Q: What is the target, and where does the binder sit?

A: It is a gamma-butyrobetaine hydroxylase-like N-terminal domain-containing protein from the Terrabacteria group. The binder, an antibody Fv, covers a site made of loops, helices and a few strand residues. Every structure and binding effect discussed here is computed rather than measured.

Q: The target sequence is: MEVTWEDGARSTYSGEQLRWACPCAECRGEAGIPGRLARVKTLNDAEVRIRDVTLVGQYALQIAFESGHATGIYTFSFLRHLV

The starting binder is: VH: EVKLEESGGGLVQPGGSMKLSCAASGFEFEIPYWDWVRQSPEKGLEWVAEIMKTKKVIAIHYAESVKGRFTVSRDDSKSSVYLQMNSLRAEDTGIYYCSGNNLSYWGQGTLVTVSA VL: QVVLTQSPGIMSASPGEKVTITCSASSSVPAIYWFQQKPGTSPKLWIYSTSKLFSGVPARFRGSGSGTSYSLTISRMEAEDAATYYCQQYLFGPRTFGGGTKLEIK

Folding the sequences together gives this model.
């Protein structure tokens, strides 16, 4: 996945990078419950392969993976600082 | 029992610098995402910064009001999160909290006062 | 960014009275989180993912809503419920909080 910013800069993101950075409540954890990213050591191919990318409002992307995981909403501000 | 303890606050002049620390203990699982949130009478609760680290990625995100002036970092070997604050302004005055597990646990806060 | 507007800003309730606090979002959000704060203490997670009570929260509390309109309800006010309540969202743009509702006991 590639994003071109308003200043002309470009960022390229792999499916693995995006999946390990997933900000959704299940992946990050909440309410005393550990997130999926804290419980697993590796992700399989379907979990890191991007199926679809949908624009959410004017400031985020929803990324769906082939595993069926689609609850991650990645703001452009978050994506800009992802390493 | 989960405990978060912020420290490092105090009085500082405009343009000054200060480093806040947050010591975490009692978590039975890794916390990928840590946040700093501040509170003032004028602005209420205001998100400041987030640092996340998973096995493959690191992401750091700042509120527009602090971008370029503040740096968040973490040291997992010490179970600690840090906020380096530079070029401080009067509007940065407030109680600074660290928080983990999607704002489920909060420290007691540390007061930062920016005044001439 | 999403602006959260809480109403009322301040209210009083007698013991046993039903209390409703609202949180209105400037655009649709998938969920709202509620925090309780008493003077001299940090905010505490109270209701997460719109309607789920955090550990230790009394069953008289209820969260509800969708889209742009959310509420926190106390079925019967207790003296210990006097506090300031904040709503929060994090999924659309940066994390934002409501301005708070100060709930007092009569």
């Amino acid at each position: 996945m590639e994003v071109t910013w308003e200043d002309g800069a470009r960022s390229t993101y792999s499916g693995e990078q995006l999946r390990w950075a997933c900000p959704c409540a299940e992946c990050r954890g909440e309410a005393g419950i550990p997130g999926r990213l804290a419980r697993v050591k590796t992700l399989n191919d379907a979990e890191v392969r991007i199926r679809d990318v949908t624009l959410v409002g004017q400031y985020a992307l929803q990324i769906a993976f082939e595993s069926g995981h689609a609850t991650g909403i990645y703001t452009f501000s978050f994506l800009r600082h992802l390493v | 029992e989960v405990k978060l303890e912020e420290s490092g606050g105090g009085l500082v002049q405009p343009g000054g610098s200060m480093k806040l620390s947050c010591a975490a203990s009692g978590f039975e699982f890794e916390i990928p995402y840590w946040d700093w949130v501040r509170q003032s009478p004028e602005k209420g609760l205001e998100w400041v910064a987030e640092i996340m680290k998973t096995k493959k990625v690191i992401a750091i995100h700042y509120a527009e009001s602090v971008k370029g002036r503040f740096t968040v970092s973490r040291d997992d070997s010490k179970s600690s999160v840090y906020l380096q604050m530079n070029s401080l302004r009067a509007e940065d005055t407030g109680i600074y909290y660290c928080s983990g597990n999607n704002l489920s646990y909060w420290g007691q806060g540390t007061l930062v006062t920016v005044s001439a | 960014q999403v602006v959260l507007t809480q109403s009322p800003g301040i209210m009083s309730a007698s013991p046993g009275e039903k209390v409703t606090i609202t949180c209105s979002a400037s655009s649709s959000v998938p969920a709202i989180y509620w925090f309780q704060q008493k003077p001299g203490t940090s905010p505490k997670l109270w209701i997460y993912s719109t309607s789920k009570l955090f550990s230790g929260v009394p069953a008289r509390f209820r969260g509800s809503g969708s889209g742009t309109s959310y509420s926190l309800t106390i079925s019967r006010m207790e003296a210990e419920d006097a506090a300031t309540y904040y709503c929060q969202q994090y999924l659309f743009g940066p994390r934002t909080f409501g301005g708070g509702t100060k709930l007092e006991i009569k």

How are residues named?

A: Binder residues carry HC or LC for heavy or light chain, and unprefixed residues are the target's. Numbering is sequential along each chain. Each trial edits the parent, the best design so far.

Q: Is the HC Y33L variant a stronger binder than the parent?

A: No, it is predicted to be about equivalent, so the parent stays. The tyrosine rests against R28 and hydrogen-bonds to the backbone of A21 and C22. Leucine keeps only the R28 contact, which suggests those bonds are dispensable.

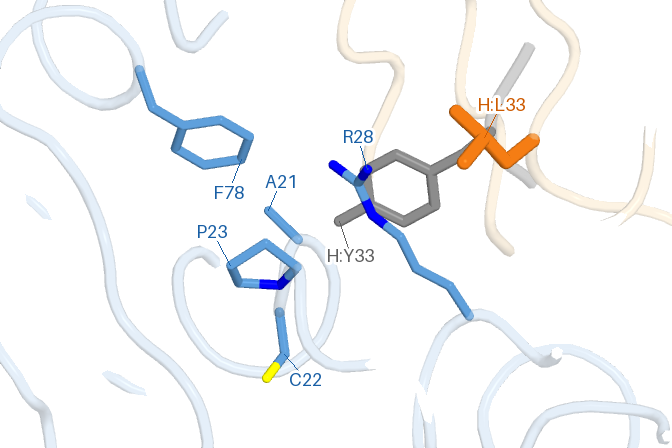
HC Y33L near A21, C22 and R28, with the old side chain gray, the new one orange and target residues blue. Dashes in these pictures mark polar contacts in a single prediction; the description keeps to bonds found in a majority of the models.

Q: Would HC N102G be worth keeping?

A: No, predicted binding declines sharply. The asparagine lies against R28 and E30 and hydrogen-bonds to E30. With glycine, no reliable bound structure emerges. Removing the side chain may both cost contacts and loosen CDR-H3.

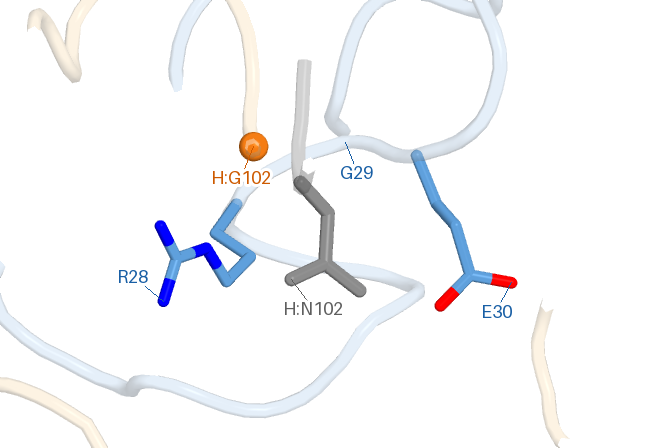
HC N102G beside R28, G29 and E30.

Q: Would you expect HC A59F/N102E with LC R95Q to help engage the target?

A: No, it should hinder engagement badly, and the binder's placement becomes uncertain. In the parent, HC A59 touches F78 and L82, and LC R95 sits near the like-charged R28. Phenylalanine might crowd its neighbors, or the new glutamate repel E30, but no edit can be singled out.

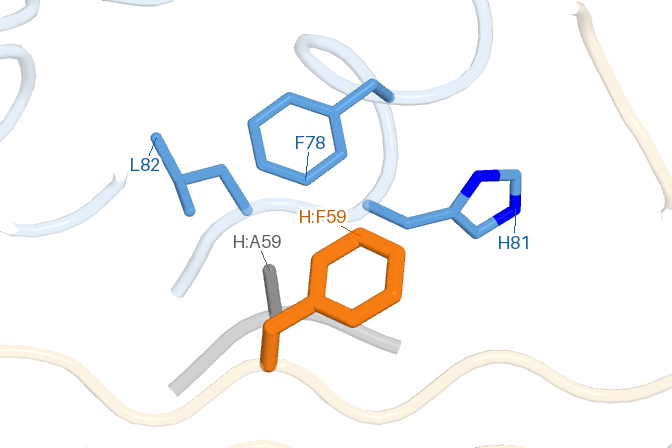
HC A59F among F78, H81 and L82.

Q: Judge HC T54I with LC Y48L/L91A: does binding drop?

A: Yes, predicted binding drops steeply, leaving no dependable structure. In the parent, HC T54 hydrogen-bonds to the W20 backbone, LC Y48 covers E30 and A31, and LC L91 grazes I73 and T75. Isoleucine lacks threonine's hydroxyl and both LC side chains shrink, so several losses may add up.

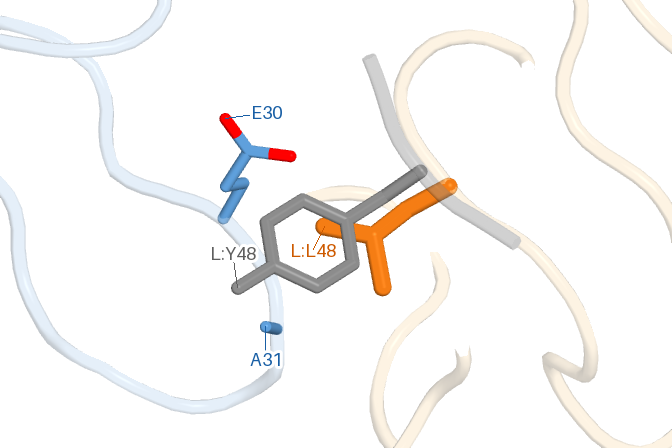
LC Y48L next to E30 and A31.

Q: Does HC E50N make a stronger binder?

A: No, a weaker one is predicted. The glutamate forms a salt bridge with R28 that neutral asparagine cannot replace. That may explain the loss, though the variant cannot be placed with confidence.

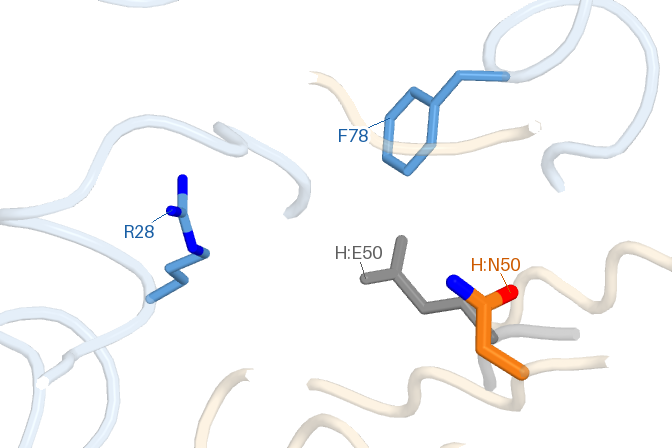
HC E50N with R28 and F78.

Q: If LC S49D were adopted, would it be worth keeping?

A: Not especially; computed binding barely changes. The serine only brushes E30. Aspartate brings a like charge near that glutamate, apparently at little cost.

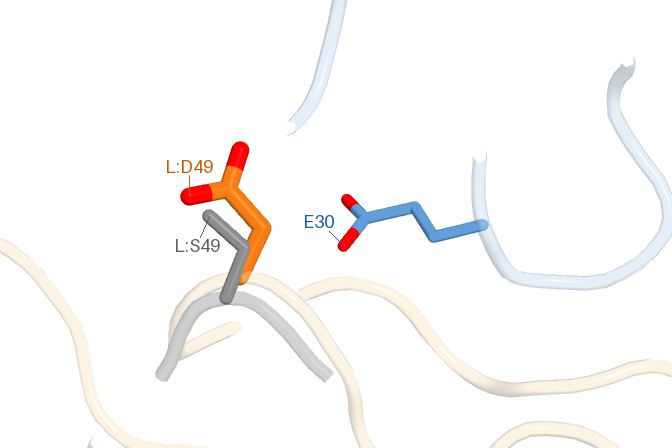
LC S49D near E30.

Q: Should LC L91I help engagement?

A: No, modelled engagement seems unaffected. Leucine skims I73 and T75, while isoleucine settles against I73. Rearranging this hydrophobic side chain offers no clear gain, so leucine stays.

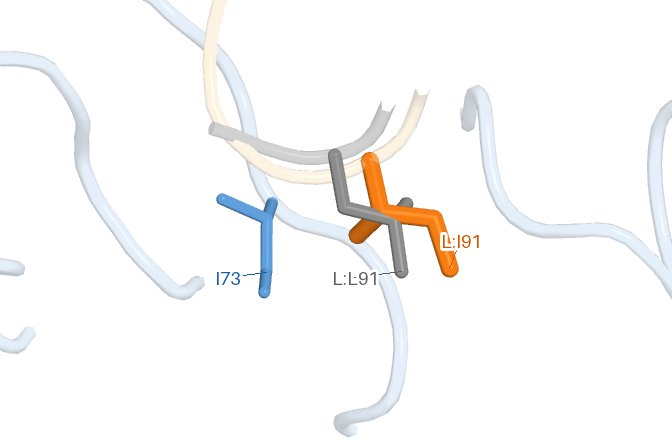
LC L91I beside I73.

Q: Does binding drop with HC A59V/N101K/Y105F?

A: Yes, a large drop is predicted, with no trustworthy placement. HC N101 hydrogen-bonds to the backbone of A31, G32 and I33, and lysine may be a poor substitute for its amide. But HC A59, against F78 and L82, and HC Y105, against G32, change too, so the cause is unresolved.

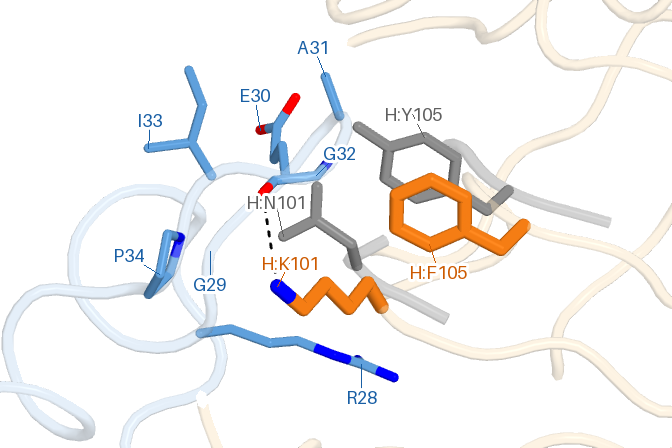
HC N101K/Y105F along the target stretch from R28 to P34.

Q: Is HC F29M/N101H with LC F92Y stronger than the parent?

A: No, it is predicted to be far weaker, and its contacts cannot be read reliably. In the parent, HC F29 and HC N101 both hold the loop around G32, while LC F92 meets V56, Y59 and I73. Disturbing either patch could be responsible.

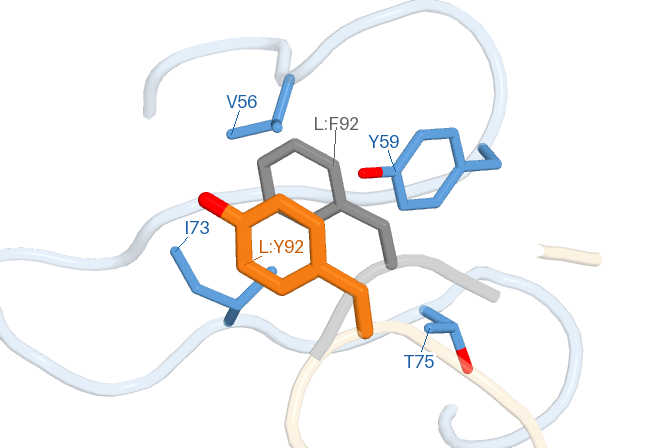
LC F92Y among V56, Y59 and I73.

Q: Would LC G93Y be worth adopting?

A: Yes, predicted binding improves, and this becomes the parent. Glycine scarcely reaches Y59 and T75, whereas tyrosine packs against F78, a plausible aromatic gain. Elsewhere, HC H61 gains contact with F78 and a hydrogen bond to H81, and LC Y33 bonds to R28. HC Y33 loses its bonds to the target backbone and HC E50 its salt bridge, so this arrangement apparently manages without them.

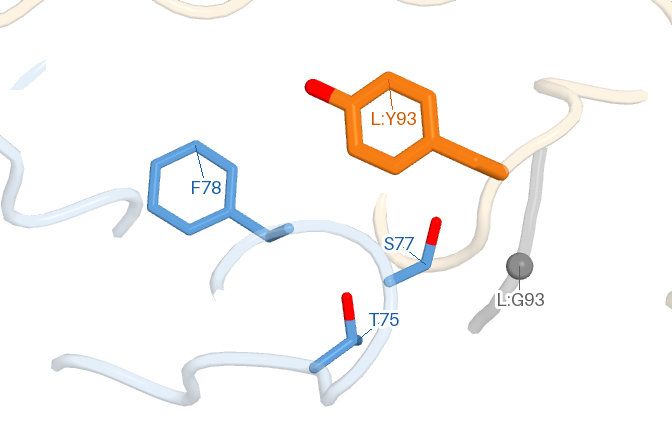
LC G93Y near T75, S77 and F78, with the old binder overlaid on the new pose.

Q: Would you expect HC Y105I to help?

A: No, it is expected to hinder engagement severely. Tyrosine lies against G32, while isoleucine makes no lasting target contact. HC F29 also trades G32 and I33 for A38 and R39, and HC N101 loses E30. A flat ring probably suits the exposed backbone at a glycine better than a branched side chain does.

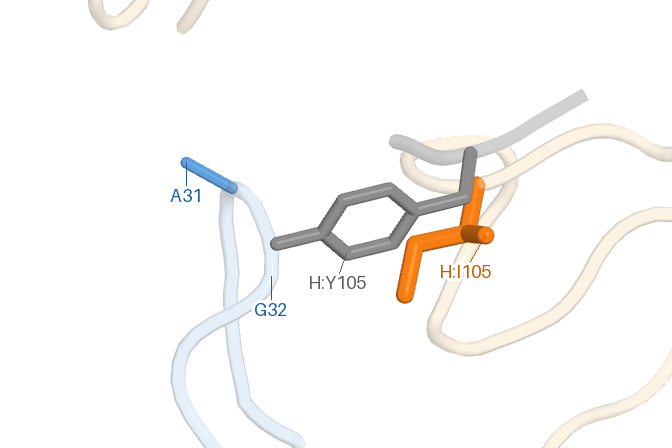
HC Y105I beside A31 and G32.

Q: Judge HC I58G/N101Q/N102T: does binding drop?

A: No, predicted binding climbs, and all three edits join the parent. HC G58 gives up packing against V83 but keeps the backbone-to-backbone hydrogen bond. HC Q101 bonds to the backbone of G32 and I33, rather than G29, A31 and G32, and extends its packing from E30 to G29 and G32. HC T102 swaps hydrogen bonds with R28 and E30 for one to the G29 backbone. The loop may fit better, but the credit belongs to the set.

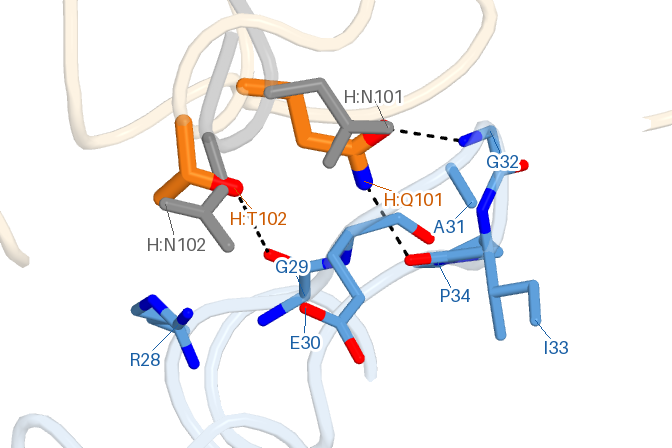
HC N101Q/N102T along target residues R28 to P34.

Q: Is the LC S49Q variant stronger than this parent?

A: Yes, it is predicted to be stronger and is carried forward. Serine hardly reaches E30, but glutamine hydrogen-bonds to it, although HC T102 loses its packing against R28. A longer, neutral hydrogen-bond donor seems to supply what aspartate cannot.

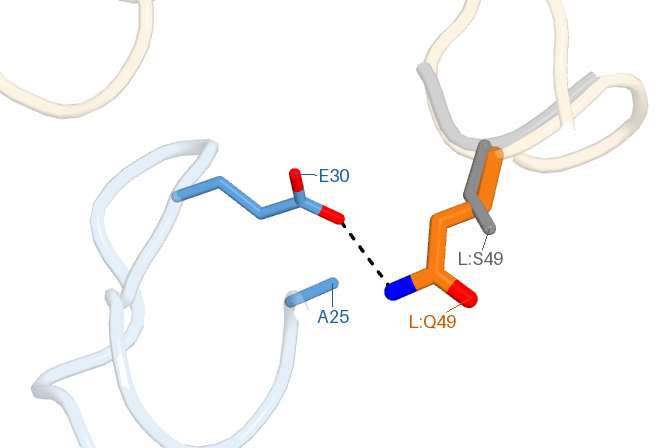
LC S49Q with A25 and E30.

Q: Would LC R95Y be worth keeping?

A: No, computed binding declines greatly, and no convincing complex forms. The arginine has no steady target contact in the parent, so the contacts do not explain this result.

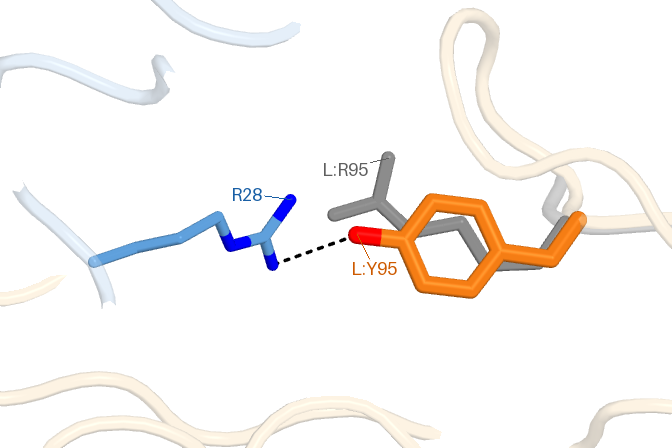
LC R95Y near R28.

Q: Should HC F29Y help the binder engage?

A: No, predicted engagement seems unaffected, and phenylalanine stays. Both rings rest on P34. The added hydroxyl hydrogen-bonds to the G32 backbone, perhaps only repaying the cost of leaving water.

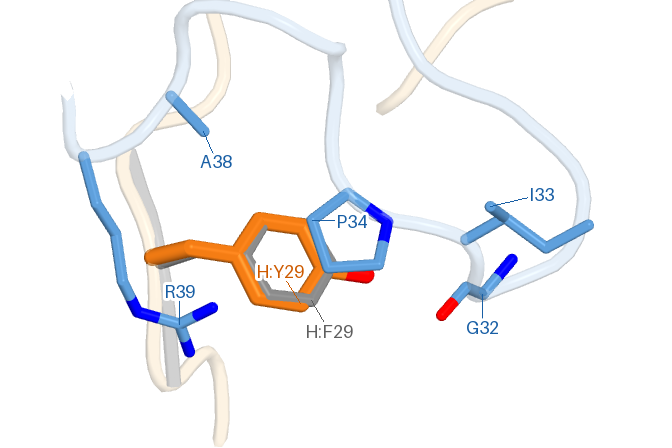
HC F29Y beside G32, I33 and P34.

Q: Judge LC Q49A/F54I/Y93F: does binding drop?

A: Yes, predicted binding drops, so the parent stands. LC A49 loses the E30 hydrogen bond, LC I54 still touches A31, and LC F93 keeps F78 while adding S77. HC T102 also loses its bonds to R28 and G29. Given glutamine's earlier benefit, its removal is a likely contributor, though it is not isolated here.

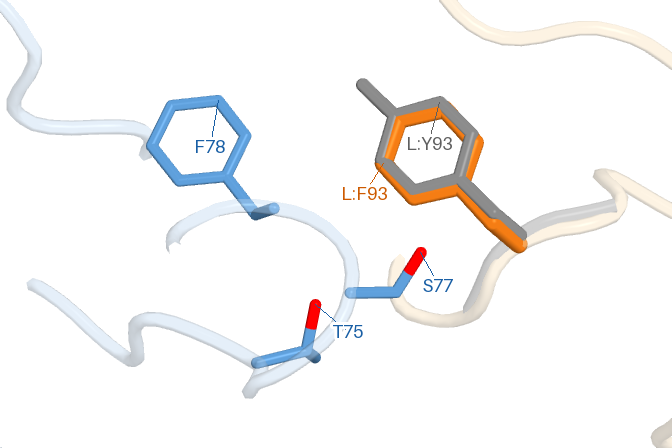
LC Y93F near T75, S77 and F78.

Q: Which design is best overall?

A: The one carrying HC I58G/N101Q/N102T and LC S49Q/G93Y, which is predicted to bind far better than the start. Its sequence is: VH: EVKLEESGGGLVQPGGSMKLSCAASGFEFEIPYWDWVRQSPEKGLEWVAEIMKTKKVGAIHYAESVKGRFTVSRDDSKSSVYLQMNSLRAEDTGIYYCSGQTLSYWGQGTLVTVSA VL: QVVLTQSPGIMSASPGEKVTITCSASSSVPAIYWFQQKPGTSPKLWIYQTSKLFSGVPARFRGSGSGTSYSLTISRMEAEDAATYYCQQYLFYPRTFGGGTKLEIK

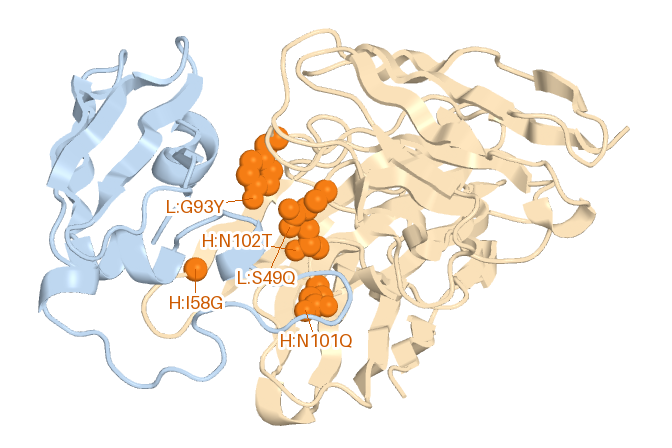
The whole final complex, with the target pale blue, the binder pale orange and side chains that differ from the start as orange spheres.

Q: What does this target want from a binder?

A: The predictions favor neutral hydrogen-bonding side chains along R28 to I33: HC Q101 for the loop backbone, HC T102 for R28 and G29, and LC Q49 for E30. They also favor aromatic rings, with HC Y105 on G32 and LC Y93 on F78. CDR-H2 covers W20 and L82, and its backbone bond to V83 needs no side chain at HC position 58.

They disfavor glycine at HC 102, isoleucine at HC 105, asparagine at HC 50 and tyrosine at LC 95. Lysine and histidine at HC 101 are suspect, though they appear only alongside other edits. An extra contact alone, as with HC F29Y or LC L91I, does not ensure better predicted binding.